# Minibinder side chains at the surface of a PAAR protein

The target was a PAAR motif family protein from Pseudomonas.

Target sequence: MTRNDQPAKPEAIYRLATQGSRTRKGGVIRQASAPLTIMLDDGQIVRVAQTGDDAEYPDGSRAHIISGAGTQGQLQEQAVALVGSALSNGDEIIDTPQNTALISKRQGVPMADDFLTSVG

Starting minibinder: RRRYYRLRSIRLFPNPNDPDGWILELQPADDPKPGYVYVDDSEEAAREFLAWARENFEIEEEEQ

The two are predicted to dock like this:
Amino acid sequence: MTRNDQPAKPEAIYRLATQGSRTRKGGVIRQASAPLTIMLDDGQIVRVAQTGDDAEYPDGSRAHIISGAGTQGQLQEQAVALVGSALSNGDEIIDTPQNTALISKRQGVPMADDFLTSVG
Amino acid sequence: RRRYYRLRSIRLFPNPNDPDGWILELQPADDPKPGYVYVDDSEEAAREFLAWARENFEIEEEEQ
């Protein structure tokens, strides 16, 4: 009987990626396809990204999102993309303009087997 | 960046500007300004997202 259950703080937090999300190698999600949109603090509305959506790079190249929430965070069998999602060129989404929607990893509760695993 | 995983309330209601759309209002515990997520697929999808949100946020009180 050492310590009780920990506070309700999650083990990790994964913010949903959207139109305008940025990648480590300088990509930006320009067009996103999930059936969800989020109002930003400035009133702009951006669409949530999902696996298969493209990042566009300054040199005109593209890569597509290959990991996301899996069955942990899907609507109509399409998984949302997250900060931390991988891209087909080895890049990673590192930021998102929205601070409203997230997925939490609770301590002792496994995420789905397909959470942030590559689908490509 | 602030992370709003603790909510005072969450509520779901029809979007008056989209006949198939629904709005999820997420009221942070520490901020008077709510966040809004719009689901533009169906009521079923919106309720699926609401159930998902209740699992992912710590909610003090649920809106009736």

All structures and binding effects described here were predicted by a model rather than measured, and experiments might show something different.

## The paired strand

The first mutant carried Y38F, in strand 3 of the binder. In the starting design, Tyr38 formed a backbone hydrogen bond with target Thr37 and rested against that residue and Met39. The mutant ranked higher and became the parent, the design on which further changes were made. Phe38 kept the backbone bond and the Met39 contact, although it stopped packing against Thr37, and binder Val37 lost touch with target Ile38. The hydroxyl was apparently unnecessary, and a less polar ring may have suited the neighboring methionine.

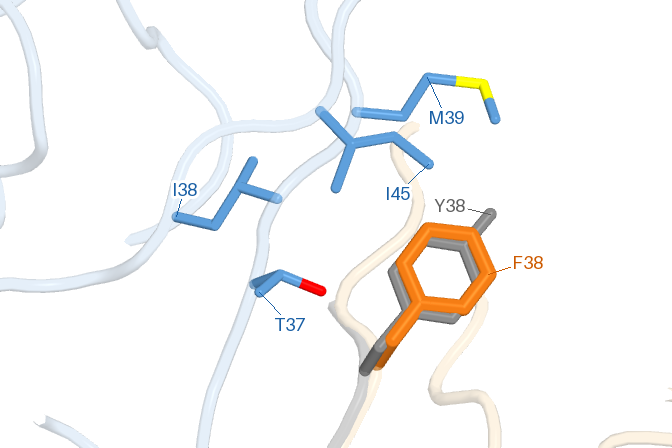
Y38F beside target Thr37, Ile38 and Met39, with the old side chain in gray, the new one in orange and target residues in blue. The close-ups each come from a single predicted structure, whose polar contacts are dashed; some don't hold up in repeat predictions, and the text doesn't count them.

F38L replaced that ring, which lay against target Met39, with a smaller, branched side chain. Predicted affinity decreased, so Phe38 stayed. Leu38 still paired with the backbone of target Thr37 but no longer packed against Met39. Hydrophobicity alone seemed insufficient: the position probably needed the reach and flat face of a ring.

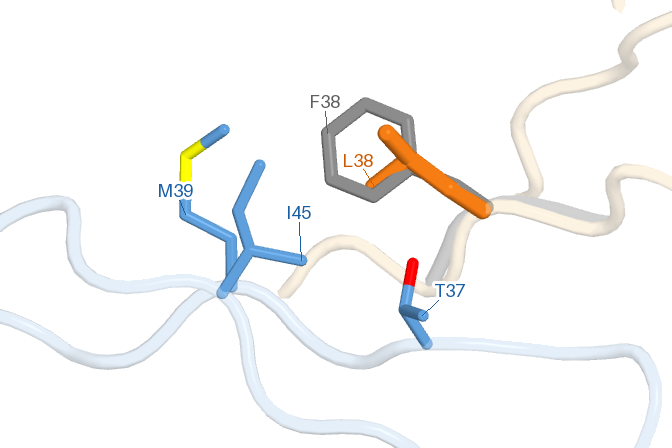
F38L near target Thr37, Met39 and Ile45.

## The end of the helix and the loop after the strand

E55A+N56R altered the end of binder helix 1. In the parent, Glu55 only grazed target Ser104, while Asn56 lay against target Ile103 and hydrogen-bonded with Ser104. This mutant came out far behind in the prediction and was dropped. Arg56 kept the Ile103 contact and reached target Gln72 but lost the bond to the Ser104 backbone; the Ala55 backbone bonded to target Arg106. A long, charged arginine may have been a poor substitute for a compact amide, though neither change was tested alone.

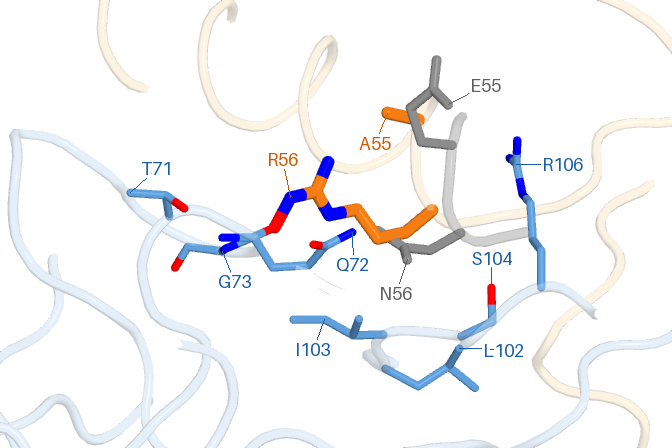
E55A+N56R among target Gln72, Ile103, Ser104 and Arg106.

D40Y+E63Q changed two binder loop residues. Asp40, just after strand 3, touched target Pro35, shared a backbone hydrogen bond with it and formed a salt bridge with target Arg47. Glu63 had no lasting contact with the target. The mutant ranked far lower, and the parent was kept. The model could not place this binder reliably, so no new contacts could be assigned. Loss of the negative charge facing Arg47 was the likelier cause, although the pair did not isolate it.

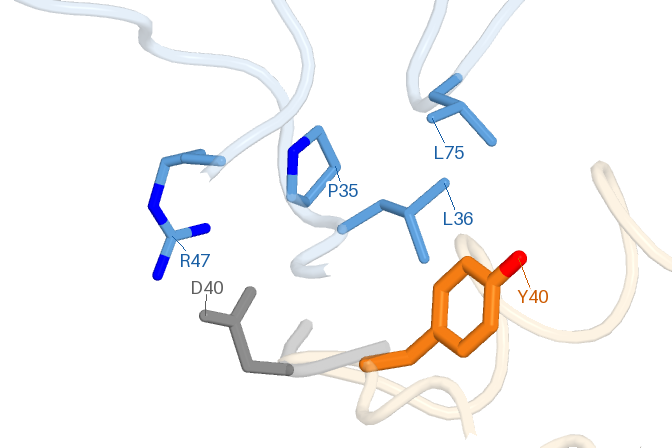
D40Y with target Pro35, Leu36 and Arg47.

F38L+D40I replaced both the ring on target Met39 and the carboxylate paired with target Arg47. Predicted affinity decreased sharply, and neither change was retained. Again no dependable binding arrangement emerged. F38L alone had been less damaging, which pointed to D40I for the additional loss, probably because isoleucine could offer the arginine no charge partner.

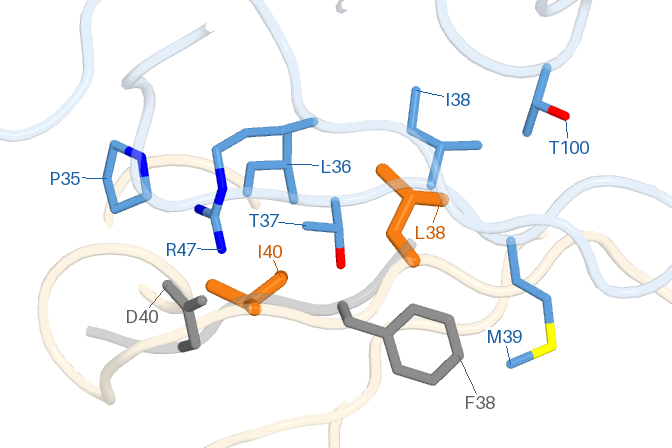
F38L+D40I alongside target Pro35, Thr37, Met39 and Arg47.

N56D+F57N changed binder Asn56, which contacted target Ile103 and Ser104, and the following loop residue, Phe57, which leaned on target Leu102. The mutant ranked about level with the parent and did not replace it. Asp56 held on to Ile103 and the Ser104 backbone, whereas Asn57 only brushed the target. Aspartate's close resemblance to asparagine in shape may have preserved the fit. The ring at 57 seemed dispensable here, unless the two changes offset each other.

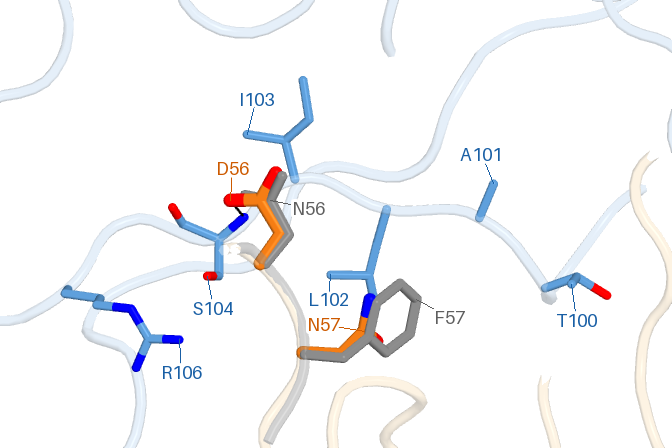
N56D+F57N next to target Leu102, Ile103, Ser104 and Arg106.

## The helix face and the ends of the strand

W52M lay in binder helix 1, where Trp52 had packed against target Leu16, Gly73, Val80 and Ile103 and hydrogen-bonded to the Gln72 backbone. The mutant was predicted to bind more tightly and became the parent. Met52 touched target Gly73, Leu75 and Ile103. Elsewhere, binder Ser42 and Ala45 gained contact with target Gln76, and binder Asn56 with target Leu102. Removing the bulky indole may have let the helix settle more comfortably along the target.

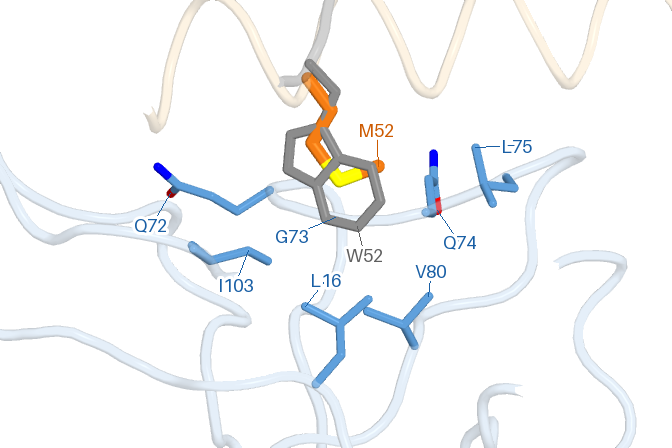
W52M surrounded by target Leu16, Gly73, Leu75, Val80 and Ile103.

Y36F removed the hydroxyl from binder Tyr36, a strand 3 residue that packed against target Met39 and paired with its backbone. Predicted affinity was essentially unchanged, and the parent kept tyrosine. Phe36 made the same contacts, suggesting that the hydroxyl contributed little.

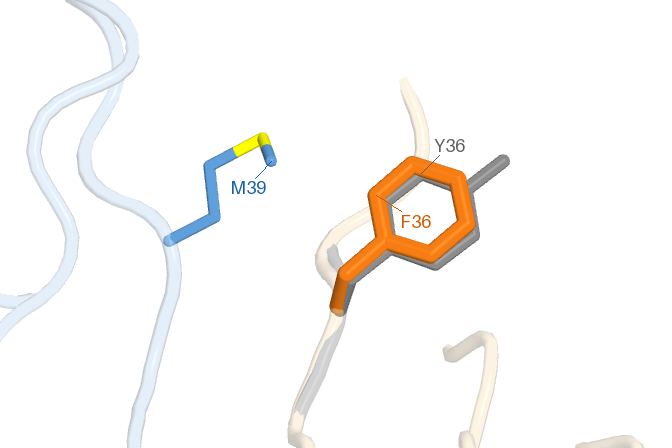
Y36F beside target Met39.

D40E lengthened the binder residue that bonded to the backbone of target Pro35 and bridged to Arg47. The prediction put this mutant about even with the parent, so Asp40 remained. Glu40 preserved both interactions and also rested on Pro35, although binder contacts with target Gln76 were lost. Set beside the tyrosine and isoleucine mutants, this suggested that negative charge mattered more than exact length.

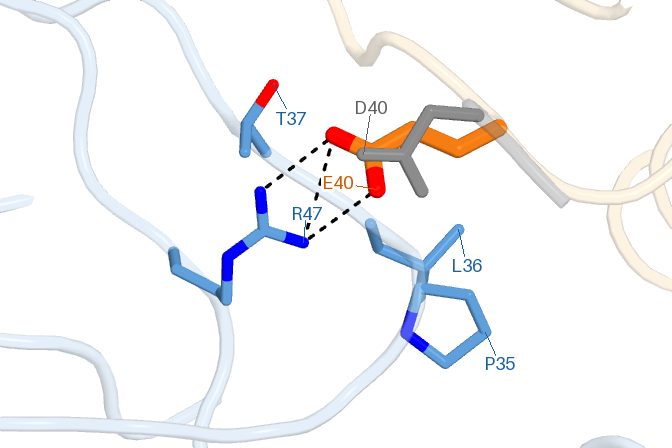
D40E near target Pro35 and Arg47.

M52F+E58D combined a helix change with one in the following loop. Binder Met52 had touched target Gly73, Leu75 and Ile103, and binder Glu58 had lain against target Pro7. The pair came out ahead in the prediction, and both changes were carried forward. Phe52 packed against target Gly73, Val80 and Ile103, while Asp58 made only glancing contact. Binder Asn56 gained hydrogen bonds to target Gln72 and a backbone pairing with Ser104. A phenyl ring may have filled the hydrophobic site without tryptophan's bulk, but this mutant could not divide the credit.

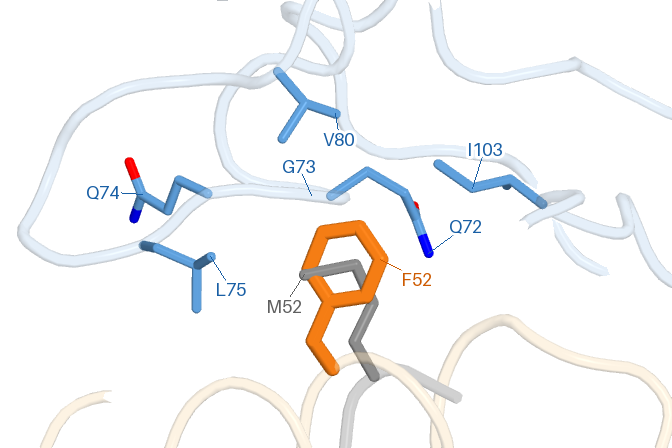
M52F among target Gly73, Leu75, Val80 and Ile103.

Y36F+E55D changed two residues that bonded through their backbones, binder Tyr36 to target Met39 and binder Glu55 to target Arg106. The ranking hardly moved, and the parent stayed. Phe36 maintained the strand pairing, while Asp55 lost the Arg106 bond and only skimmed target Gln72. Neither that bond nor the hydroxyl appeared essential.

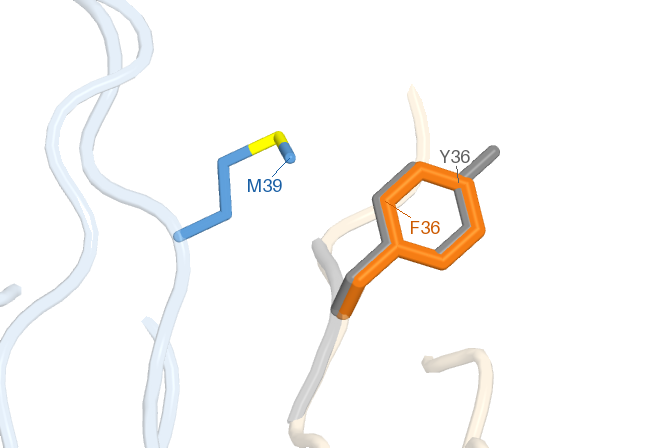
Y36F, from Y36F+E55D, with target Met39.

## Along the helix and its trailing loop

E48H replaced a helix glutamate that lay against target Leu75 and hydrogen-bonded to the Gln76 backbone. The mutant was predicted to bind more weakly and was set aside. His48 kept the Leu75 contact but bonded to the backbones of target Gln72 and Gln74 instead. Meanwhile, binder Phe52 lost target Val80, and binder Asn56 lost its bond to the Gln72 backbone. The new bonds may have come at the expense of the fit farther along the helix.

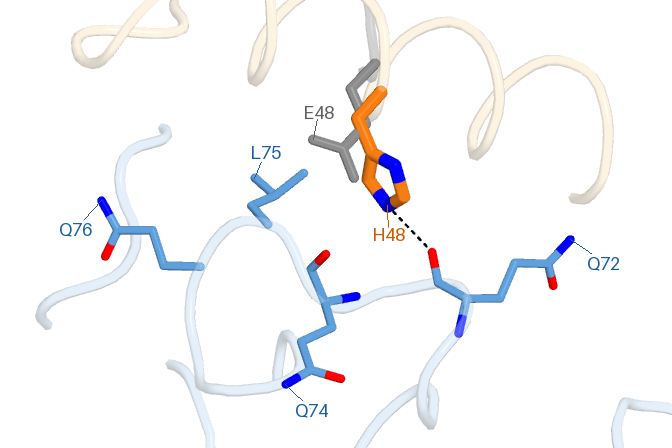
E48H facing target Gln72, Gln74, Leu75 and Gln76.

D58V put a hydrophobic side chain in the binder loop where Asp58 had scarcely reached target Pro10 and Ser104. It ranked lower, leaving aspartate in place. Val58 and binder Glu60 both gained packing against target Pro7, so the contacts did not explain the decline.

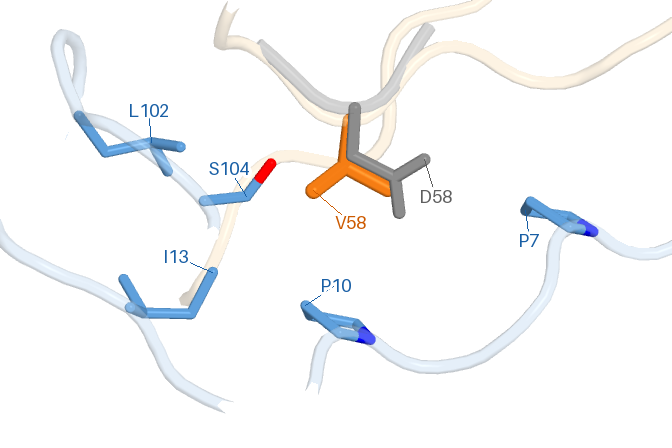
D58V near target Pro7, Pro10 and Ser104.

E55S+N56E altered the helix end, where the backbone of binder Glu55 bonded to target Arg106, and binder Asn56 engaged target Gln72, Ile103 and Ser104. The mutant was predicted to bind far more weakly and was discarded. Ser55 kept the backbone bond. Glu56 still contacted those partners but lost the bond to the Gln72 backbone, while binder Phe52 and Phe57 lost their packing on target Val80 and Ala101, respectively. Since aspartate had been tolerated at 56, excess length seemed a likelier problem than charge. However, both long replacements, arginine and glutamate, came with a change that removed the acid at 55.

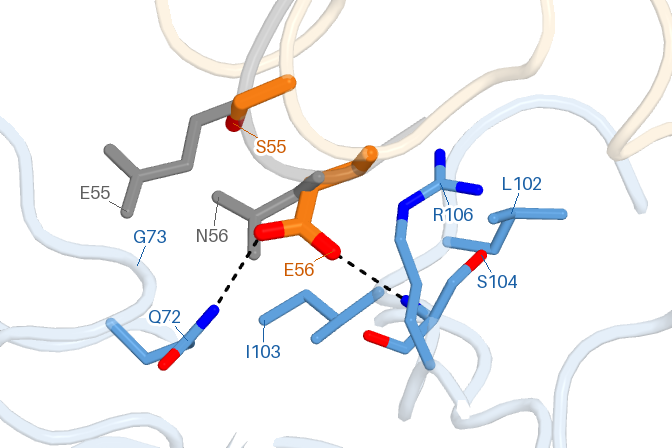
E55S+N56E among target Gln72, Ile103, Ser104 and Arg106.

F52H exchanged the phenyl ring lying on target Gly73, Val80 and Ile103 for a smaller, polar ring. Predicted affinity decreased, and Phe52 was retained. His52 hydrogen-bonded to the backbones of target Gln72 and Gln74 but left Val80 and Ile103. Binder Asn56 also lost its bonds to target Gln72 and its backbone pairing with Ser104. The new polar contacts apparently could not repay these losses.

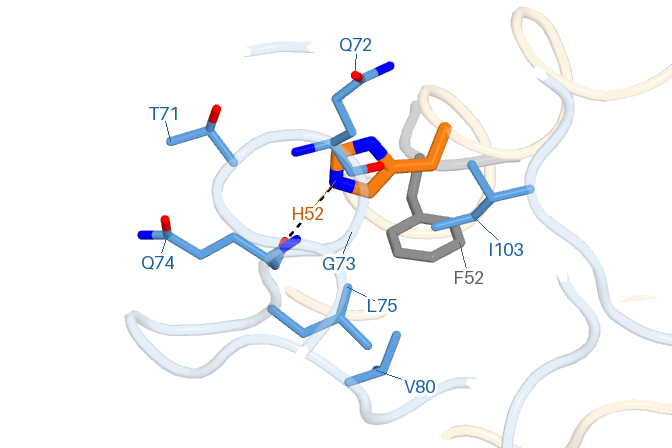
F52H with target Gln72, Gln74, Val80 and Ile103.

N17A+F52M changed binder Asn17, a loop residue without a persistent target contact, and Phe52, which sat against target Gly73, Val80 and Ile103. This mutant came out behind in the prediction, so the parent stood. Ala17 likewise made no stable contact, while Met52 touched target Gly73 and Leu75 but missed Val80 and Ile103. Together with M52F+E58D, this supported phenylalanine over methionine, although an effect of N17A could not be excluded.

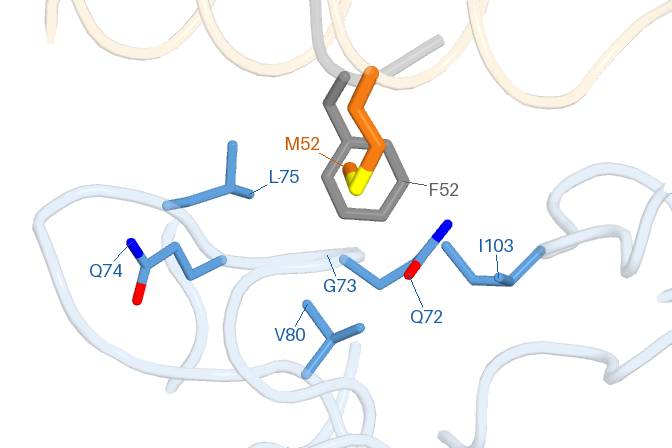
F52M near target Gly73, Leu75, Val80 and Ile103.

## The whole interface

The best design overall carried Y38F+W52F+E58D and ranked far higher than the starting minibinder, with a confidently predicted interface.

Final sequence: RRRYYRLRSIRLFPNPNDPDGWILELQPADDPKPGYVFVDDSEEAAREFLAFARENFDIEEEEQ

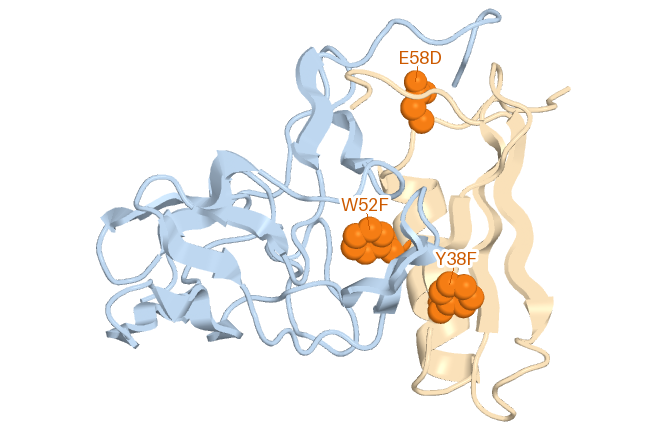
The final complex, with the target in pale blue, the binder in pale orange and the side chains that differ from the start as orange spheres.

The predictions favored a binder whose residues 36, 38 and 40 paired with the backbone of target Met39, Thr37 and Pro35. Along this edge, position 38 did best with phenylalanine against Met39, position 36 accepted tyrosine or phenylalanine, and position 40 called for aspartate or glutamate opposite target Arg47.

On the binder helix, they favored a medium-sized nonpolar ring at 52, reaching target Val80 and Ile103, with glutamate at 48 beside target Leu75 and Gln76. A short polar residue at 56, asparagine or probably aspartate, suited target Ile103 and Ser104.

The predictions argued against leucine at 38, hydrophobic residues at 40, histidine at 48 or 52, tryptophan at 52 and valine at 58. They also disfavored a long, charged residue at 56 combined with a small, neutral one at 55. Added hydrogen bonds brought no predicted benefit when the hydrophobic packing around position 52 was lost with them.